Stepwise replacement of interface residues in a two-helix minibinder against a bacterial HTH arsR-type domain-containing protein

The target was the HTH arsR-type domain-containing protein from Bacteria, and the binder was a minibinder of 66 residues.

Target sequence: MDTLFSGLISSKTRIRLLVRFFFNPEARSYLRELAKELDVSTNAVREELNQLRKTGLLTSEKNGRSVIYAANTKHPLFPELKSMVGKFLGLDQLIESILTRLGDLEKAYIIDDYAEGKDTGIIDLILVGNIDPYHLNDLSRKTERYIKRKIRTLVLTIEEFKSFEPTLVTRPNLLVWTRQKQR

Starting binder sequence: DDDDDDERKYLVYLRIYLQRVKRRLRARIKYFKKNGKSPEYIKPYEGMLELAEMFEEEVDEELEAL

Predicted complex (target, then binder):
């Protein structure tokens, strides 16, 4: 195990790298752009990307003179990795609290930056269902303190979501929870 | 401090979750090795274990800072 190379960036930066690729499976990035986003040297990011490729967690391909990196969505544990990243963002905890305390949640989406895997500090969350907005605001503010990120929410009824859905598909979006059918 | 208690509970939750993930991965890797799976077949699971260890180290550092 090559732990010396894995020590070139902080654990916090490494987590941001994982969010960049594994929260949204459609995410793509080049080395130089990723280093700029993470505010670290290209050598440090290259070493980290090489380790993730060697372990089968990332893929790469050439695009002209550049190399494009993406999550290996064929990884047998990809759903677990996506869940783990979501727990570190605090979204699983927020959604579970909504389900148990606030009402009927039908769907939840992340949009814009976080849907693209960009950990910019503001999570834009769309909640579809019958959700108490006053308790949601309180719950969101508590969650922000734990995850050290700001949360902005838009609550839509199922009917309102039908009208909103054409707008949703025009912007980066990621379904992060949906109600399962029951018999 | 209420904020420290809530943050501690959150971090403990993450740590327990990660310990469960690691246990499942170690069991699957052991099973694959016993059943003759190639190193290439096992490598993605070992990579995931390494990531879970990294997340747990971050959680432990944050807990110690509280």
């Amino acid at each position: 195990m090559d732990t010396l190379f894995s020590g070139l960036i902080s654990s916090k930066t490494r987590i941001r790298l994982l969010v960049r690729f594994f929260f949204n499976p459609e995410a793509r990035s080049y080395l130089r752009e990723l280093a700029k986003e993470l505010d670290v040297s290209t050598n440090a990011v290259r070493e980290e990307l090489n380790q993730l490729r060697k372990t089968g967690l990332l893929t790469s391909e050439k695009n002209g003179r550049s190399v494009i990196y993406a999550a290996n969505t064929k990884h047998p544990l990809f759903p677990e990795l996506k869940s783990m990243v979501g727990k570190f963002l605090g979204l699983d905890q927020l959604i579970e609290s909504i389900l148990t305390r606030l009402g009927d949640l039908e769907k939840a989406y992340i949009i814009d930056d976080y849907a693209e895997g960009k950990d910019t500090g503001i999570i834009d969350l769309i909640l579809v269902g019958n959700i108490d907005p006053y308790h949601l605001n309180d719950l969101s503010r508590k969650t922000e303190r734990y995850i050290k990120r700001k949360i902005r929410t838009l609550v839509l009824t199922i009917e309102e979501f039908k009208s909103f859905e054409p707008t949703l598909v025009t912007r980066p979006n990621l379904l992060v929870w949906t109600r399962q059918k029951q018999r | 401090d209420d904020d420290d208690d809530d943050e501690r509970k959150y971090l403990v939750y993450l740590r327990i979750y990660l310990q469960r993930v690691k246990r499942r991965l170690r069991a699957r890797i052991k099973y694959f090795k016993k059943n003759g799976k190639s190193p290439e077949y096992i490598k993605p699971y070992e990579g995931m274990l390494e990531l879970a260890e990294m997340f747990e180290e971050e959680v432990d550092e944050e807990l110690e800072a509280l």

The structures and the effects on binding described here were all computed, and are best read as plausible estimates rather than measurements; whether any of these designs really binds is unknown.

The first mutant carried p.Leu51Ile, in the second helix of the binder. Leu51 had packed against target residues Leu18, Leu52, Leu57 and Leu81. Predicted affinity was higher than that of the starting design, and the mutant became the running best. Ile51 kept only the packing on Leu18 and Leu57, while binder Glu61 took over from Glu62 the salt bridge with target Lys12. The side chain stayed greasy in a greasy pocket, but the contacts did not explain the gain.

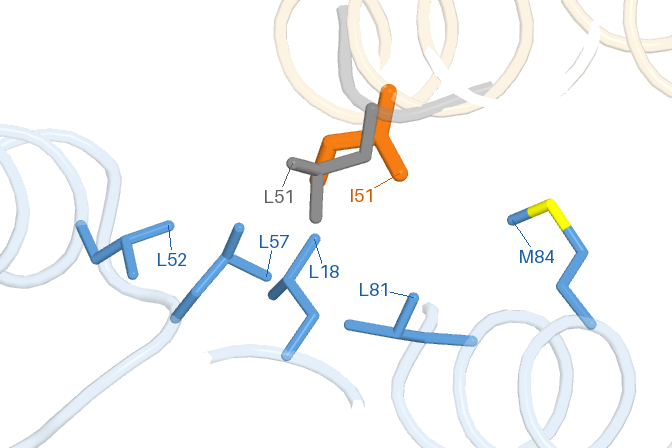
Close-up of p.Leu51Ile with target residues Leu18, Leu52, Leu57, Leu81 and Met84; the old side chain is gray, the new one orange and the target blue. Dashes in these pictures mark polar contacts in a single prediction; the text follows the consensus of the predictions, so the two can differ.

The next replacement, p.Tyr10Leu, lay in the first helix. Tyr10 had packed on target Gly90, Gln93 and Tyr146, and its side chain had hydrogen-bonded to the backbone of Lys87, Phe88 and Gly90. Predicted binding was reduced, and the running best was kept. Leu10 still packed on Gln93 and Tyr146, but the hydrogen bonds and the contact with Gly90 were gone. A likely reason is that leucine lacks the broad, flat ring that tyrosine had laid against this surface.

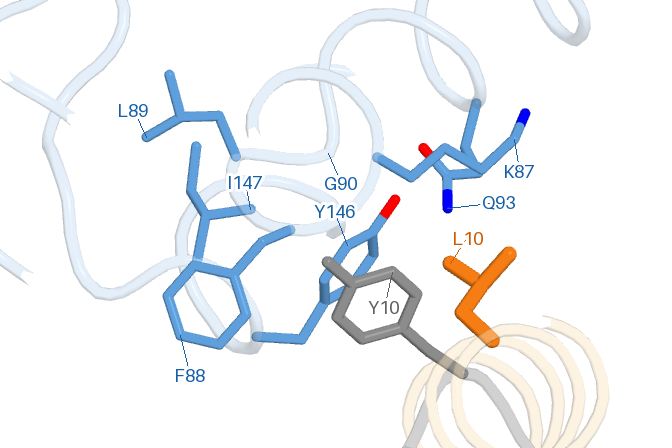
Close-up of p.Tyr10Leu with target residues Lys87, Phe88, Leu89, Gly90, Gln93, Tyr146 and Ile147.

In the third mutant, p.Glu7Ile was introduced near the start of the first helix. Glu7 had packed on target Tyr146 and formed a salt bridge with target Lys148. The modelled interface was essentially unchanged in quality, so the replacement was not carried forward. Ile7 packed on Arg145 and Tyr146, while binder Glu62 now paired with Lys148. That substitute salt bridge may have made up for the lost charge.

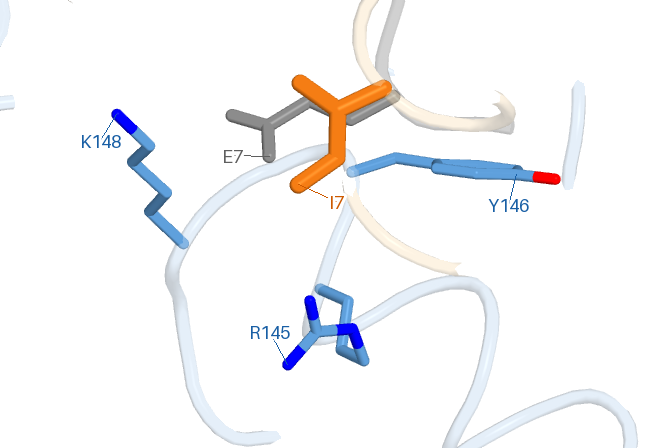
Close-up of p.Glu7Ile with target residues Arg145, Tyr146 and Lys148.

The same position was then given the opposite charge, in p.Glu7Arg, again replacing the glutamate that touched target Tyr146 and Lys148. The modelled interface improved greatly, and this mutant became the running best. The side chain of Arg7 hydrogen-bonded to the backbone of Tyr146 and Ile147 and packed on Lys148, and the binder's backbone at this position bonded to that of Arg145. Neighboring Asp6 gained a salt bridge with Arg145. Because Arg7 also sat close to the like charge of target Arg149, charge attraction was an unlikely cause; the new hydrogen bonds probably mattered more.

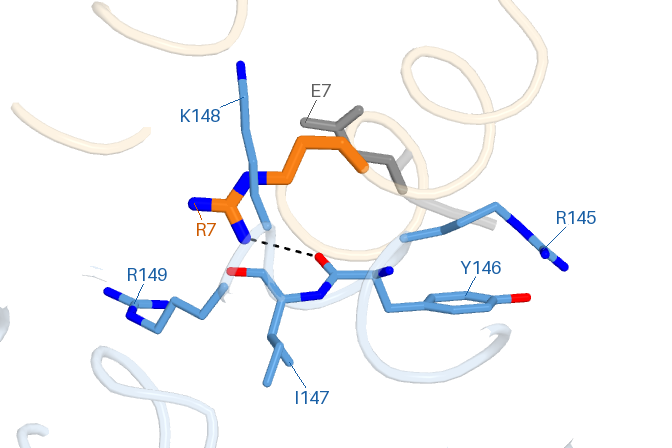
Close-up of p.Glu7Arg with target residues Arg145, Tyr146, Ile147, Lys148 and Arg149.

Two replacements in the second helix followed together, p.Gly47Leu and p.Met54Ser. Gly47 had made no steady contact with the target, whereas Met54 had packed on target Ser11, Arg14 and Ile15. Predicted affinity was higher, and both replacements were carried forward in the new running best. Leu47 packed on target Leu4, Phe5, Leu52 and Thr55, and Ser54 hydrogen-bonded to Arg14. The added greasy contact at position 47 offers a plausible reason, but the two changes were not separated, so neither can be credited alone.

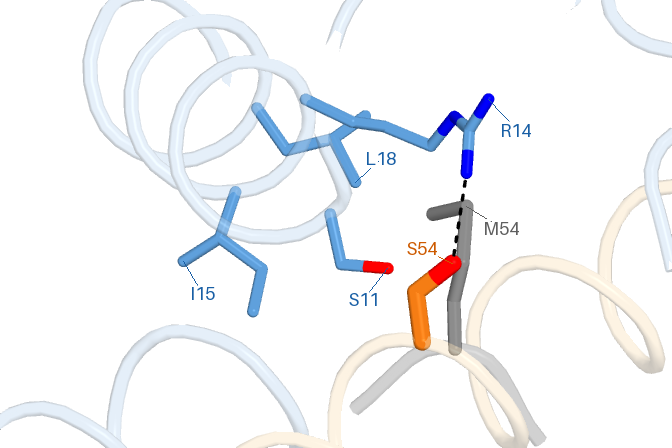
Close-up of p.Met54Ser with target residues Ser11, Arg14, Ile15 and Leu18.

Position 7 was revisited with p.Arg7Lys, which kept the positive charge. Arg7 had bonded to the backbone of target Tyr146 and Ile147 and packed on Lys148. With lysine there, predicted binding was reduced, and the arginine stayed in the running best. Lys7 still packed on Lys148 but made neither backbone hydrogen bond, and binder Asp6 lost its contacts with Arg145 and Tyr146. Positive charge alone was evidently not enough in the model; arginine's greater capacity for hydrogen bonding probably made the difference.

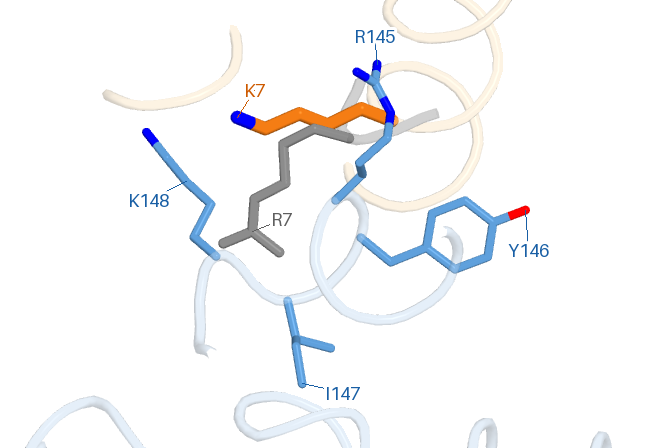
Close-up of p.Arg7Lys with target residues Arg145, Tyr146, Ile147 and Lys148.

One replacement in each helix made up the next mutant, p.Leu14Tyr and p.Leu47Val. Leu14 had packed on target Lys87 and Phe88, and Leu47 on Leu4, Phe5, Leu52 and Thr55. Predicted binding was unchanged, and neither was adopted. Tyr14 kept its predecessor's packing and added a hydrogen bond to the backbone of Met84, while the shorter Val47 held on to Phe5 and Thr55 only. A gain at one position may have offset a loss at the other, but the pair does not show whether it did.

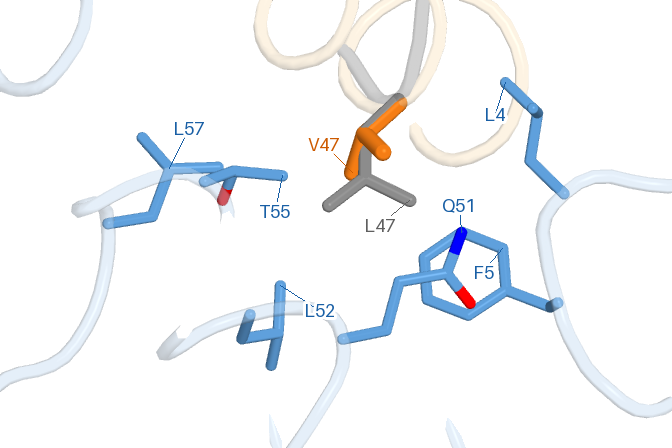
Close-up of p.Leu47Val with target residues Leu4, Phe5, Gln51, Leu52, Thr55 and Leu57.

The replacement p.Glu53Met exchanged a charged side chain for a greasy one in the second helix, at a position without steady contact with the target. No real difference in predicted affinity resulted, and Glu53 was retained. Met53 made no steady contact either, which fits the flat result.

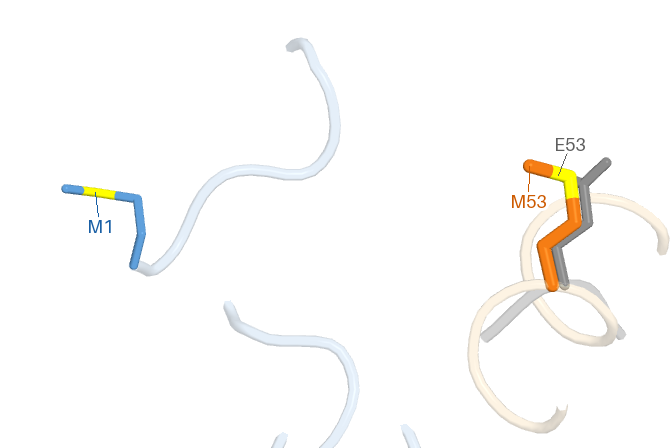
Close-up of p.Glu53Met with target residue Met1.

In the first helix, p.Tyr13Asp removed a tyrosine that had hydrogen-bonded to target Lys87. The modelled interface neither improved nor deteriorated appreciably, and the running best stood. Asp13 had no steady contact with the target. The lost hydrogen bond therefore seems to have contributed little, perhaps because it lay at a polar, replaceable spot.

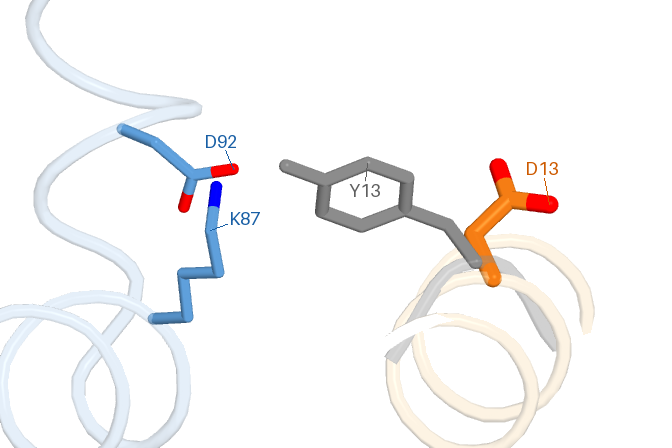
Close-up of p.Tyr13Asp with target residues Lys87 and Asp92.

A further double mutant combined p.Leu25Ile in the first helix with p.Glu62His in the second. Leu25 had only grazed target Leu77, while Glu62 had formed a salt bridge with target Lys148. The modelled interface deteriorated, and both replacements were dropped. Neither Ile25 nor His62 touched the target steadily, and binder Asp6 lost its contacts with Arg145 and Tyr146. Loss of the negative charge facing Lys148 is a reasonable suspect, but the pair was never split.

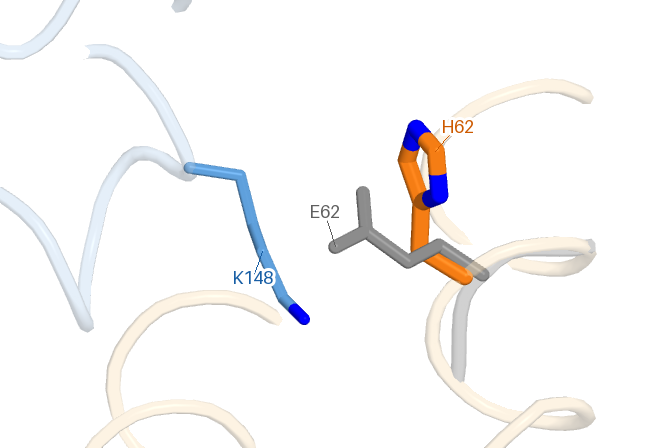
Close-up of p.Glu62His with target residue Lys148.

The second helix was next altered by p.Met48Val and p.Glu50Ser. Met48 had packed on target Leu77, Glu80, Leu81 and Met84; Glu50 had packed on Thr3, Leu4 and Phe5 and hydrogen-bonded to Thr3 and to the backbone of Leu4 and Phe5. Predicted binding was unchanged, so the original pair remained. Val48 packed on Leu57, Leu77 and Leu81, and Ser50 hydrogen-bonded to Arg14 through both its side chain and its backbone. These new contacts may have compensated for those lost.

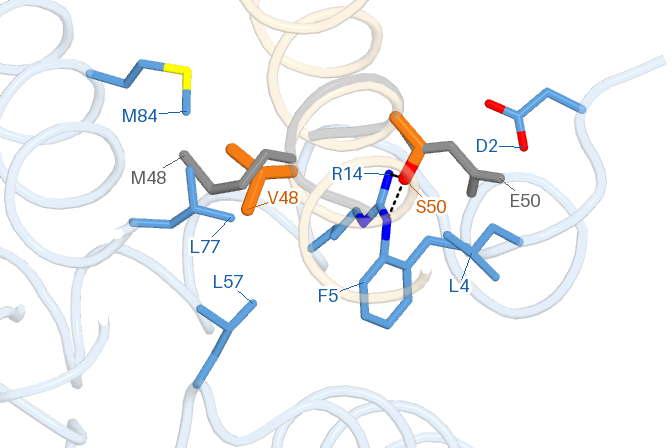
Close-up of p.Met48Val and p.Glu50Ser with target residues Asp2, Leu4, Phe5, Arg14, Leu57, Leu77 and Met84.

The replacement p.Ser54Ala then tested the serine that had hydrogen-bonded to target Arg14. Predicted affinity stayed level, and Ser54 was kept. Ala54 only brushed Ser11 and Ile15. The hydrogen bond to Arg14 thus appeared dispensable in the model, and a small side chain of either kind was accepted.

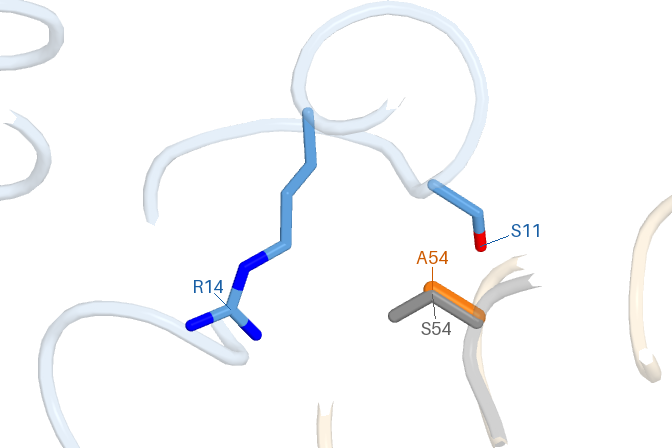
Close-up of p.Ser54Ala with target residues Ser11 and Arg14.

With p.Pro44Ala and p.Met48Val, valine returned at position 48 alongside a change at the start of the second helix. Pro44 had packed on target Thr55, and Met48 on Leu77, Glu80, Leu81 and Met84. The modelled interface was again no better and no worse, and neither replacement was carried forward. Ala44 kept the contact with Thr55, and Val48 packed on Leu57, Leu77 and Leu81. Both sites kept a nonpolar side chain against the target, which probably explains the tolerance.

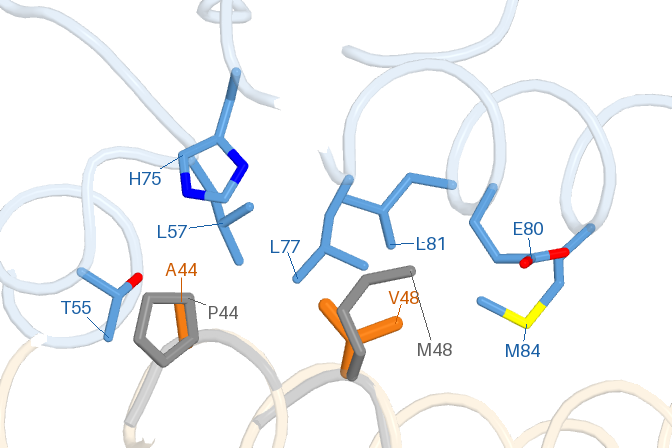
Close-up of p.Met48Val and p.Pro44Ala with target residues Thr55, Leu57, His75, Leu77, Glu80, Leu81 and Met84.

The replacement p.Phe55Tyr kept an aromatic ring in the second helix and added a hydroxyl group. Phe55 had packed on target Ile15, Leu18, Met84, Val85 and Phe88. Predicted binding was severely reduced, and the phenylalanine remained. Tyr55 gained a hydrogen bond to the backbone of Phe88 but lost its packing on Leu18 and Val85, and binder Asp6 and Arg7 each lost a hydrogen bond at the far end of the interface. The likeliest reason is that a polar hydroxyl fitted poorly among such greasy neighbors.

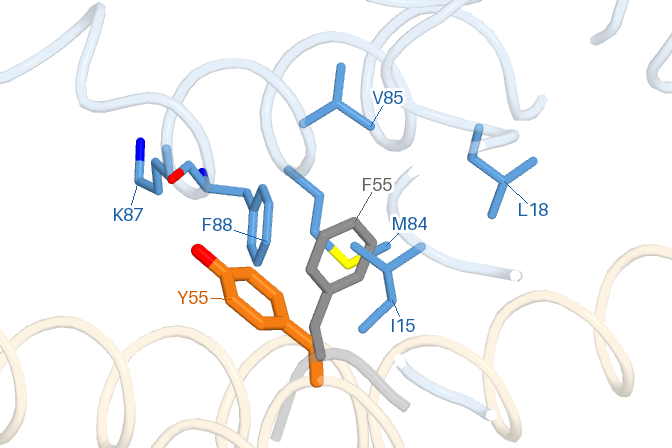
Close-up of p.Phe55Tyr with target residues Ile15, Leu18, Met84, Val85, Lys87 and Phe88.

The reverse exchange was made in the first helix with p.Tyr10Phe. Tyr10 had packed on target Gly90, Gln93 and Tyr146 and hydrogen-bonded to the backbone of Lys87. Predicted affinity was much the same, and Tyr10 was retained. Phe10 lost the hydrogen bond but kept all of the packing and added Ile147. Set beside the weaker leucine mutant, this suggests that the aromatic ring mattered more here than the hydroxyl.

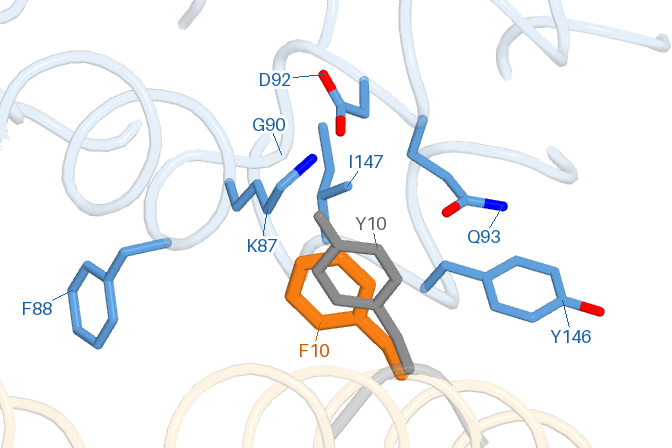
Close-up of p.Tyr10Phe with target residues Lys87, Phe88, Gly90, Asp92, Gln93, Tyr146 and Ile147.

In the second helix, p.Glu57Arg reversed the charge of a residue that had hydrogen-bonded to target Ser11. Predicted binding did not shift meaningfully, and Glu57 stayed. Arg57 barely reached Ser11. Since serine carries no charge, the sign of the side chain facing it may have counted for little.

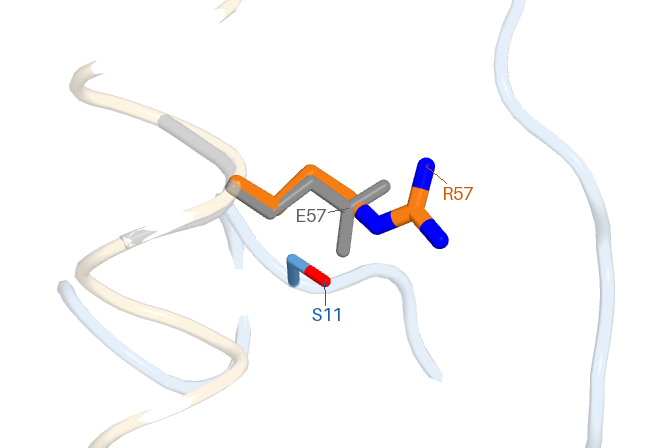
Close-up of p.Glu57Arg with target residue Ser11.

Position 57 changed again in a mutant carrying p.Glu57Leu and p.Glu58Gln. Glu57 had bonded to target Ser11, while Glu58 had packed on Lys12, Ile15 and Phe88 and formed a salt bridge with Lys12. The modelled interface held steady, without improvement, and the running best was not replaced. Leu57 made only slight contact with Leu8 and Ser11; Gln58 still packed on Ile15 and Phe88 but lost the salt bridge. Binder Glu61 still paired with Lys12, which may have cushioned that loss.

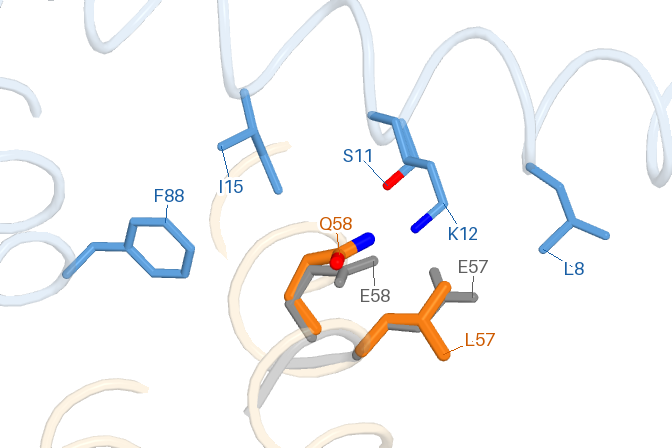
Close-up of p.Glu58Gln and p.Glu57Leu with target residues Leu8, Ser11, Lys12, Ile15 and Phe88.

Another double mutant joined p.Arg28Asn in the first helix to p.Glu61Asp in the second. Arg28 had lightly touched target Leu77 and Glu80, and Glu61 had formed a salt bridge with Lys12. Predicted affinity was unaltered, and neither replacement was adopted. Asn28 and Asp61 made no steady contact with the target. Aspartate has the same charge as glutamate but is shorter, which may explain the lost salt bridge; Glu58 still paired with Lys12.

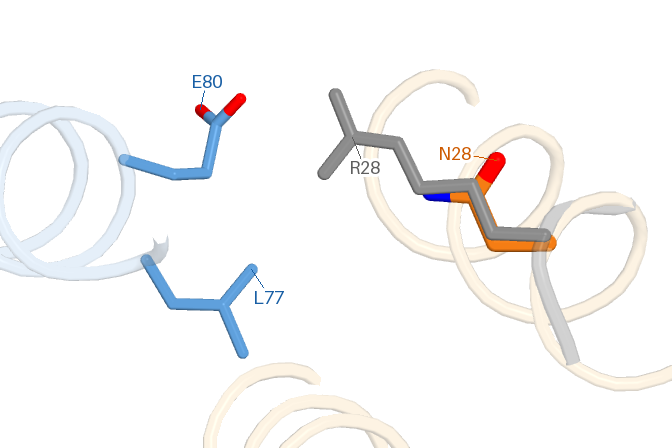
Close-up of p.Arg28Asn with target residues Leu77 and Glu80.

The overall best was therefore the mutant carrying p.Glu7Arg, p.Gly47Leu, p.Leu51Ile and p.Met54Ser, whose predicted binding was far better than that of the starting design.

Best binder sequence: DDDDDDRRKYLVYLRIYLQRVKRRLRARIKYFKKNGKSPEYIKPYELMLEIAESFEEEVDEELEAL

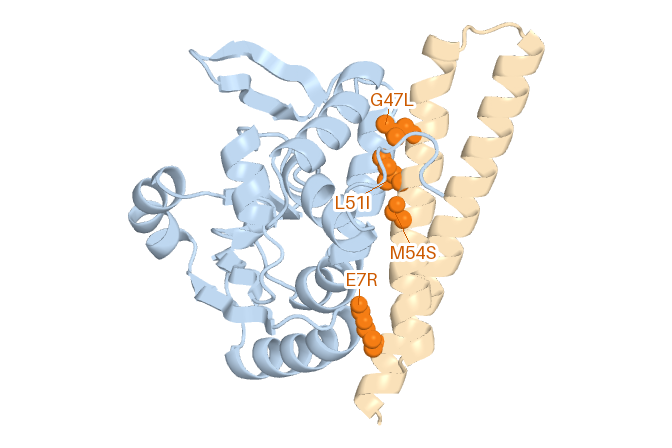
The whole complex of the best design, with the target pale blue, the binder pale orange and the side chains that differ from the start shown as orange spheres.

Taken together, the predictions favored a binder that set greasy side chains of its second helix against the target's nonpolar groove and used its first helix to reach the segment from Arg145 to Arg149. Position 55 called for phenylalanine against target Ile15, Leu18, Met84, Val85 and Phe88; even an added hydroxyl was costly. Position 51 favored isoleucine over leucine, for reasons the contacts left open. At position 7, arginine was preferred to glutamate, isoleucine and lysine, apparently for its hydrogen bonds to the target's backbone. Position 10 needed an aromatic ring, with or without a hydroxyl.

Leucine at position 47 and serine at 54 were favored as a pair, though their shares remain unknown; alanine served as well as serine at 54. Valine was tolerated at position 48 in both pairs that included it. Positions 13, 53 and 57 accepted quite different side chains and offered little leverage. Acidic residues at 58 and 61 suited target Lys12, but either salt bridge could be lost while the other remained; losing both was not tested. The predictions advise against removing the acid at position 62 together with Leu25, without showing which change did the harm. Above all, they warn against polar groups in the greasy center and against assuming that a matching charge can replace arginine's hydrogen bonds.